Nanobody mutations against a Chloroflexota PIN family toxin

The target is a putative toxin-antitoxin system toxin component of the PIN family, from Chloroflexota.

Target sequence: MFEDVTVLRTTNDTNVWVSGINWPLGNAGRVLVALREGRYVHVTSLEILFEIARVLREYFDFSDEDAYQWFQEIGELSEVVLPVERIHAIDADPTDDKFLECALTGRCDYIVSGDRHLLDLRSYRNVEILTVAAFLERLAGPLR

Starting nanobody, numbered sequentially along its chain: EVQLVESGGGLVQAGGSLRLSCVASGISLEGELLAWYRQPPGNERDWVATILDEITSYADSVKGRFTVSRDNAKNTLYLQMNSLEPEDTATYYCWDKADDIWGQGTLVTVSS

Structure prediction before any mutation:
Amino acid sequence: MFEDVTVLRTTNDTNVWVSGINWPLGNAGRVLVALREGRYVHVTSLEILFEIARVLREYFDFSDEDAYQWFQEIGELSEVVLPVERIHAIDADPTDDKFLECALTGRCDYIVSGDRHLLDLRSYRNVEILTVAAFLERLAGPLR
Amino acid sequence: EVQLVESGGGLVQAGGSLRLSCVASGISLEGELLAWYRQPPGNERDWVATILDEITSYADSVKGRFTVSRDNAKNTLYLQMNSLEPEDTATYYCWDKADDIWGQGTLVTVSS
Repeated sequence: MFEDVTVLRTTNDTNVWVSGINWPLGNAGRVLVALREGRYVHVTSLEILFEIARVLREYFDFSDEDAYQWFQEIGELSEVVLPVERIHAIDADPTDDKFLECALTGRCDYIVSGDRHLLDLRSYRNVEILTVAAFLERLAGPLR
Repeated sequence: EVQLVESGGGLVQAGGSLRLSCVASGISLEGELLAWYRQPPGNERDWVATILDEITSYADSVKGRFTVSRDNAKNTLYLQMNSLEPEDTATYYCWDKADDIWGQGTLVTVSS
């Protein structure tokens, strides 16, 4: 029963996860609900997972236990990849290159981000970079 | 060049209020993880508040008294400080996580 895959694949940036975790009723929260409902495939890496946990602990006052719980839960909801290619595309913020590396390794259709450095690229090697709002529109529309 | 410039500090009596501003140039603050920190005289820099999109988080010492907000049209981060106490005396800094950029700071002095 395996057919041509029409399910969208994304790498969501750290701020999308942090915003959705802390504000479940906002747009980022709706992206996370769509993932739990199986409406798209999320791809991540250990580097991204560690950043999410660190941001929750350091800037949103999460306990070590709560941040680790989210680390594990996001990993379980996601396809975790090990990027092998180093990319140097974002001179202004080289730490954002990890999202490009992850998305390429996971053969993603989109990177979902609120980060201007990523969004200014518009796309990278056939990976389209979208705001949260734009991605929600793609989920609501015809499958691609 | 990315810059953050704080303003609005000054001398205020205990129980009073101040609103600090942090104006950004060279970047848009929309979508950025932003924070306020403060450095009391002779002490280390302490976290005060964080904002990302519609979410905020506060240090226990300021919860209920301080409110962080952002005006995207003015590219400005705010810290509304109410019910000020002498322990709130510090130089206040805004911080943008993505670029790891700090402002020069604005001094708040709370007198009894």

All structures here are computer models, and every effect on binding is predicted from them rather than measured.

Trial 1. E32Q, in CDR1, makes a far better predicted binder. The starting nanobody cannot be placed reliably on the target, whereas the mutant settles with Q32 hydrogen bonding to the backbone of target G114 and resting against target R116. Glutamine keeps the shape of glutamate but drops its charge and can donate a hydrogen bond, which probably suits a loop that also holds the target's acidic D115. The mutant becomes the working design.

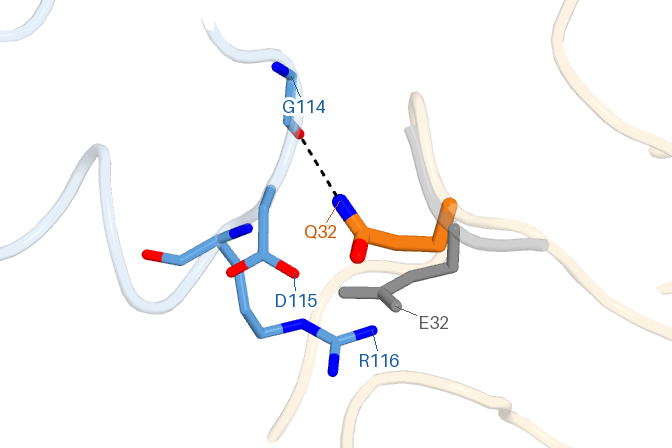
E32Q beside target G114, D115 and R116, with the old side chain in gray, the new one in orange and target residues in blue. Only one of the repeated predictions is pictured each time, with dashes for its possible hydrogen bonds; the discussion ignores those that don't recur across predictions.

Trial 2. L52A, in CDR2, is predicted to impair binding severely. L52 lies against target N15, V18, S19 and F60, and with alanine in its place no dependable binding mode emerges. A methyl group is presumably too small to cover the partly hydrophobic surface that leucine spans. The working design keeps L52.

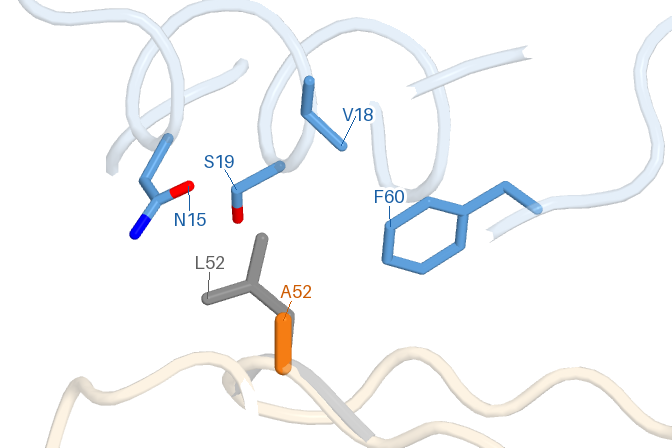
L52A laid onto the earlier design's pose, with target N15, V18, S19 and F60.

Trial 3. S28T, in CDR1, leaves predicted binding about the same. Both residues hydrogen bond to target R116 through their own backbone, so the extra methyl group appears to have little to add or disturb. S28 stays.

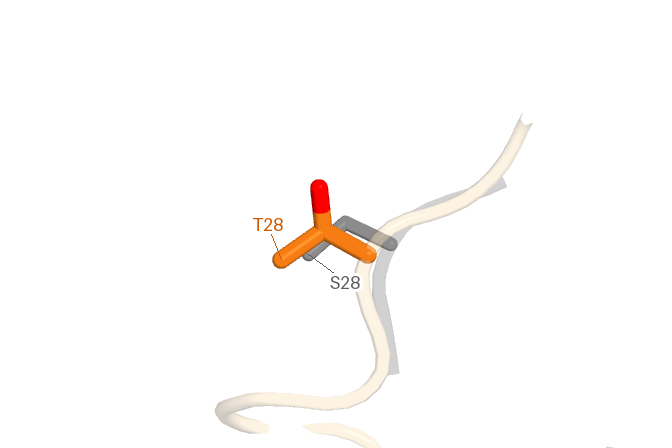
S28T, with no target residue near enough to be drawn.

Trial 4. I55Q, in CDR2, gives a poorer predicted binder. Isoleucine touches target S19, N22, W23 and F60, while glutamine retains only N22 and W23. A longer, flexible, polar side chain may fit badly on this partly aromatic surface. The mutation is dropped.

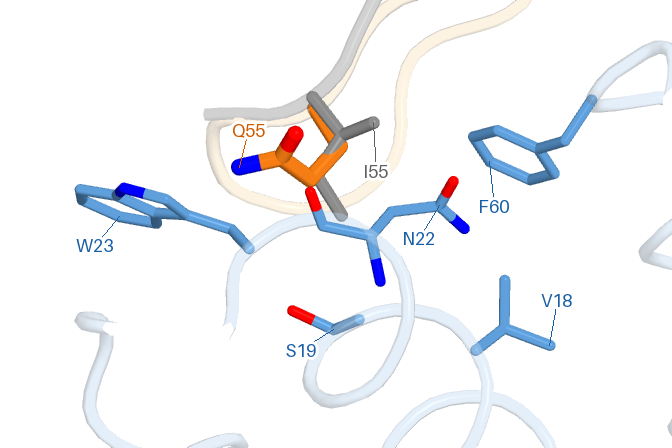
I55Q among target V18, S19, N22, W23 and F60.

Trial 5. With E54I, also in CDR2, the nanobody is a much poorer predicted binder. E54 leans on target W23, and the mutant has no well-defined position on the target. Isoleucine might seem a natural partner for tryptophan, so that contact does not explain the result; branching close to the backbone could instead disturb the CDR2 turn. E54 is retained.

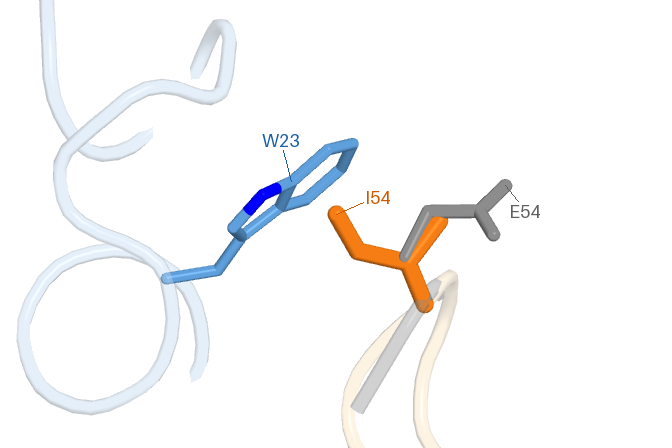
E54I laid onto the earlier design's pose, next to target W23.

Trial 6. I55T is predicted to improve binding. Threonine keeps this CDR2 position in touch with target N22 and F60 but gives up isoleucine's contacts with S19 and W23. Since glutamine is also polar and fares worse, smaller size is a likelier reason for the gain than polarity. T55 joins Q32 in the working design.

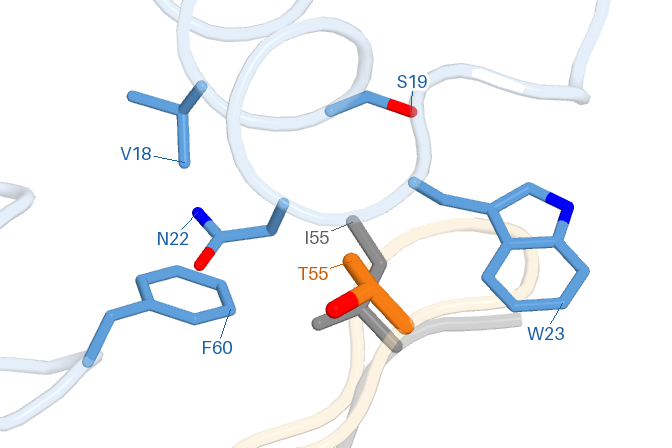
I55T among target V18, S19, N22, W23 and F60.

Trial 7. G31A in CDR1 and D99P in CDR3 together make a far poorer predicted binder. G31 only grazes target N15 and G114, while D99 forms a salt bridge with target R116 and a hydrogen bond to H117. The double mutant cannot be docked with confidence. Proline removes the carboxylate, and both mutations restrict the backbone, so either could be responsible. Neither is kept.

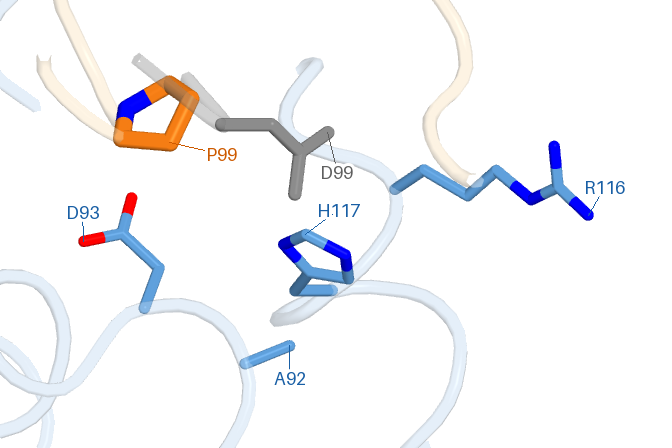
D99P with target A92, D93, R116 and H117.

Trial 8. L52I with S57N, both in CDR2, is predicted to impair binding greatly. In the working design, L52 covers target N15, V18, S19 and F60, and S57 sits against F60 and hydrogen bonds to its backbone. No reliable complex forms in the mutant model. The shifted branch at 52 or the added bulk at 57 may spoil a close fit, but the trial cannot separate them. Both are discarded.

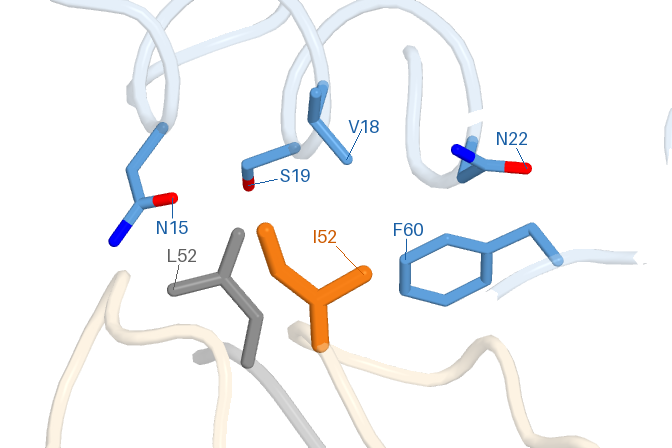
L52I with target N15, V18, S19, N22 and F60.

Trial 9. D53E, in CDR2, yields a poorer predicted binder. D53 hydrogen bonds to target S19, whereas glutamate merely brushes S19 and W23. The charge is unchanged, which suggests that the extra methylene carries the carboxylate out of position for the bond. D53 remains.

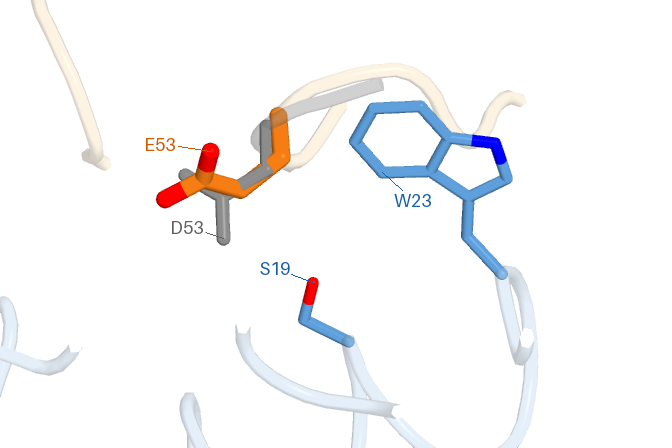
D53E beside target S19 and W23.

Trial 10. W95N and D99E, both in CDR3, are predicted to impair binding sharply. W95 lies against target Y59, and asparagine keeps that contact and adds a hydrogen bond. E99 loses the links that aspartate makes to target R116 and H117 and only skims A92. Elsewhere, binder A35 meets target Y59, but binder I27 and S28 let go of target R116, and Q32 loses its bond to target G114. The nanobody seems to shift at the expense of CDR1, though neither mutation can be blamed alone. The working design is unchanged.

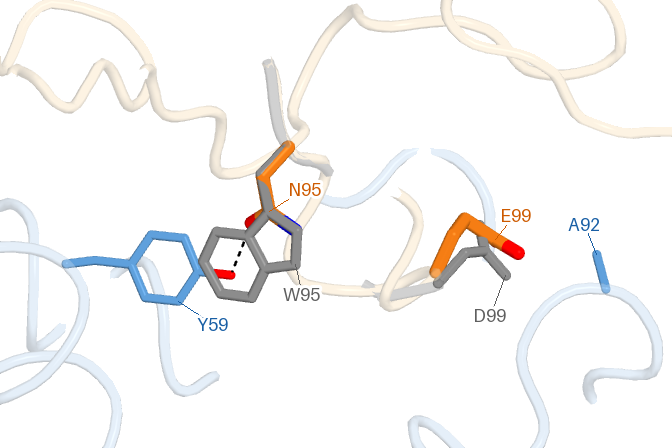
D99E and W95N with target Y59 and A92, the old binder laid onto the new pose.

Trial 11. Combining D53N in CDR2 with D99T in CDR3 produces a much poorer predicted binder. Beforehand, D53 bonds to target S19 and D99 to target R116 and H117; afterwards, the nanobody's placement is uncertain. Each mutation removes a negative charge from a polar contact, and the cost could come from either or both. The two aspartates stay.

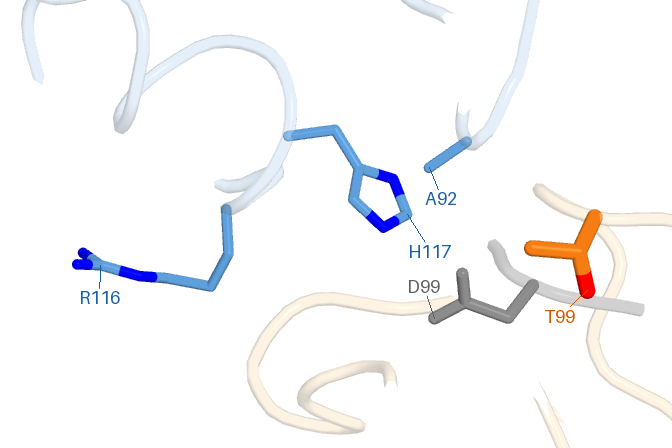
D99T with target A92, R116 and H117.

Trial 12. T55A with S57G, both in CDR2, is predicted to improve binding greatly. A55 keeps threonine's contact with target N22 but not with F60. G57 gives up serine's hydrogen bond to the target F60 backbone and has only glancing contact with Y59 and F60. Binder L52 also leaves F60, while framework W47 now packs against it. Trimming CDR2 plausibly lets this target ring settle against the tryptophan, though the credit belongs to the pair. Both mutations enter the working design.

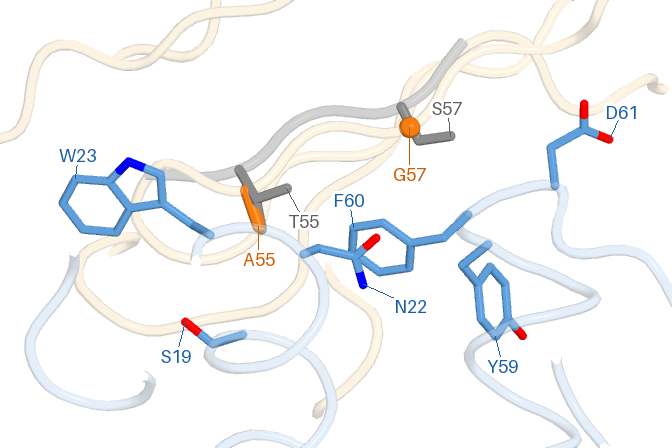
T55A and S57G with target S19, N22, W23, Y59, F60 and D61.

Trial 13. D99G, in CDR3, makes little difference to predicted binding. The salt bridge to target R116 and the hydrogen bond to H117 dwindle to faint contacts. Binder S28 also loses its backbone bond to R116, while Q32 gains a hydrogen bond to that arginine, perhaps in compensation. Aspartate is thus dispensable in this background, which cautions against blaming the earlier paired results on its lost charge alone. The working design keeps D99.

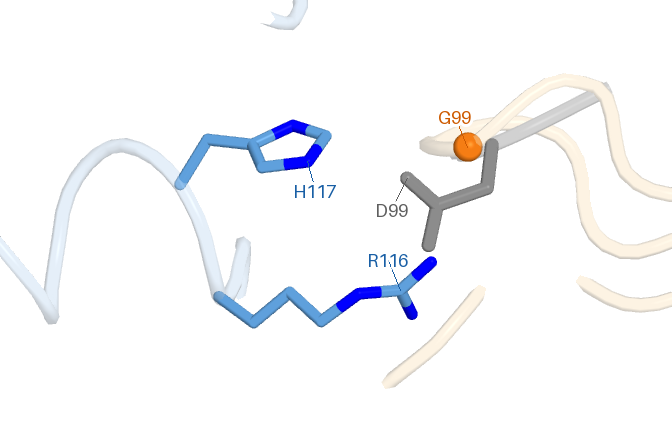
D99G beside target R116 and H117.

Trial 14. T50N, in CDR2, makes the nanobody a far poorer predicted binder. Both residues touch target Y59 and hydrogen bond to its backbone, but only threonine also meets F60. Binder W47 loses target F60 and D61 as well, although A55 picks up F60. Because the hydrogen bond survives, the likely cost is disrupted packing around F60, which threonine's methyl group may support better than an amide. T50 is kept.

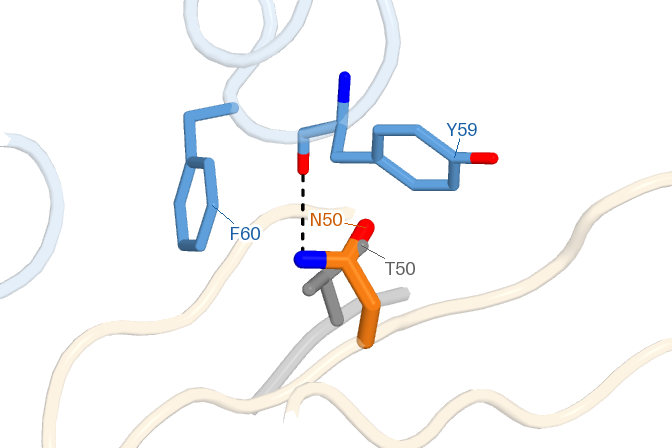
T50N beside target Y59 and F60.

Trial 15. Q32Y, in CDR1, is predicted to impair binding. Tyrosine lies against target D115 and R116 and hydrogen bonds to R116, but glutamine's bond to the target G114 backbone disappears, as does the salt bridge from binder D96 to R116. The bulky ring appears to gain its contacts at the expense of more useful ones. Q32 stays.

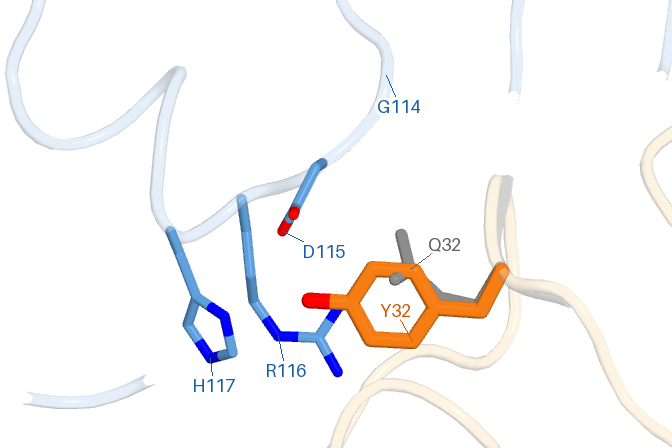
Q32Y with target G114, D115, R116 and H117.

Trial 16. L33W in CDR1 plus G57I in CDR2 gives a much poorer predicted binder. L33 lightly touches target N15, V55, Y59 and F60, and tryptophan presses more fully on V55 and Y59. Isoleucine at 57 likewise packs against target F60, which glycine only grazes. Binder L52 regains F60 and E54 hydrogen bonds to target W23, yet binder W47 loses target Y59, F60 and D61. The added bulk at one or both positions probably holds the framework away from the target. Neither mutation is carried forward.

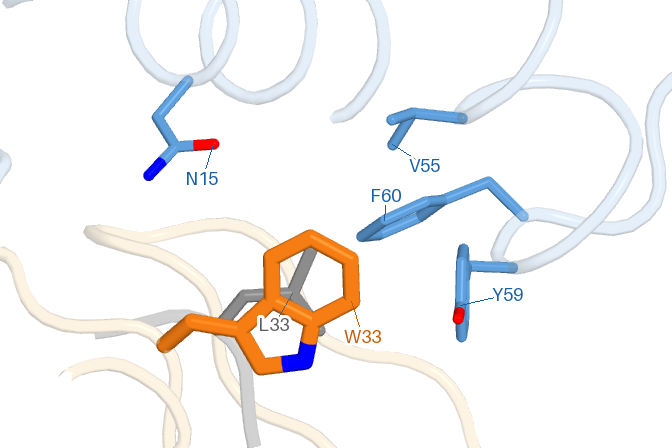
L33W with target N15, V55, Y59 and F60.

Trial 17. S28E, in CDR1, leaves predicted binding essentially unchanged. The backbone hydrogen bond to target R116 persists, and the new carboxylate makes no salt bridge with the arginine. As with threonine, the side chain seems to matter little. The working design retains S28.

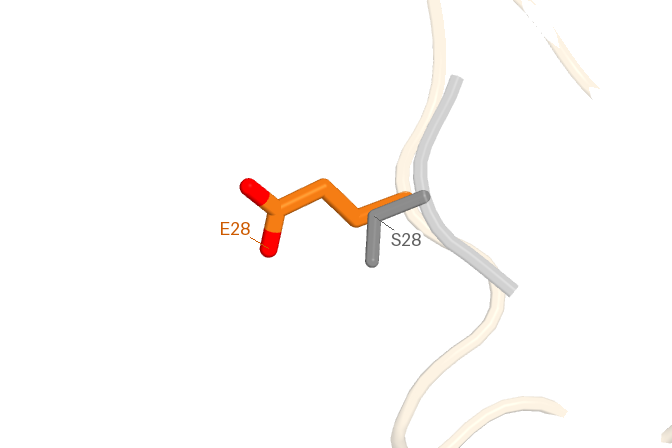
S28E, with no target residue close enough to be shown.

The best design overall carries E32Q, I55A (by way of threonine) and S57G, and is a far better predicted binder than the starting nanobody, with a confidently modelled interface.

Final sequence: EVQLVESGGGLVQAGGSLRLSCVASGISLEGQLLAWYRQPPGNERDWVATILDEATGYADSVKGRFTVSRDNAKNTLYLQMNSLEPEDTATYYCWDKADDIWGQGTLVTVSS

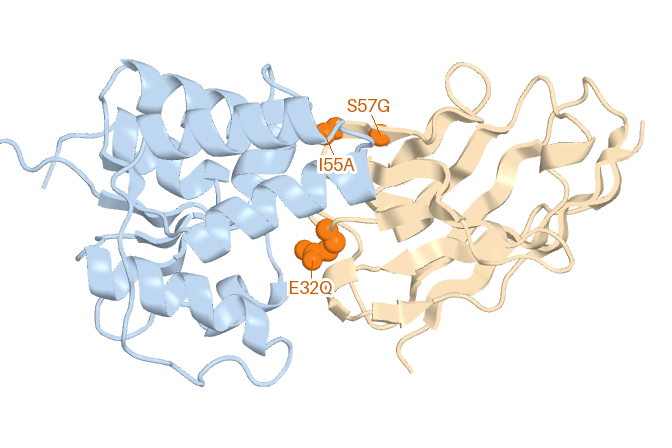
The whole final complex, with the target in pale blue, the binder in pale orange and the side chains that differ from the start as orange spheres.

The predictions favor a binder that fits closely around target Y59 and F60. Framework W47 and CDR2 T50 touch both residues, T50 bonds to the Y59 backbone, and CDR3 W95 and K97 add packing against Y59. Small residues at binder positions 55 and 57, best as the alanine and glycine pair, seem to make room for this arrangement. Both variants that part W47 from F60 are far poorer predicted binders, even though they gain other contacts. Next door, target D61 forms a salt bridge with binder K63 and lies near the like charge of binder D60, two positions that remain untested.

At the target helix bearing N15, V18, S19 and N22, and at W23 just beyond it, the models prefer leucine at binder position 52 for packing, the short aspartate at 53 for its hydrogen bond, and glutamate over isoleucine at 54. Along target G114 to H117, they favor glutamine at binder position 32, a neutral side chain that reaches the G114 backbone and leaves binder D96 paired with R116. Binder S28 and A98 bond to this stretch through their backbones. Position 28 tolerates threonine or glutamate, and D99 can give way to glycine despite its salt bridge.

The predictions argue against alanine at binder position 52, asparagine at 50, a longer acid at 53, glutamine at 55, and glutamate or tyrosine at 32. Added bulk at 33 and 57 is also suspect, though that evidence comes only from paired mutations. What they favor overall is well-placed polar groups and a compact CDR2 that lets the framework reach the target's aromatic pair.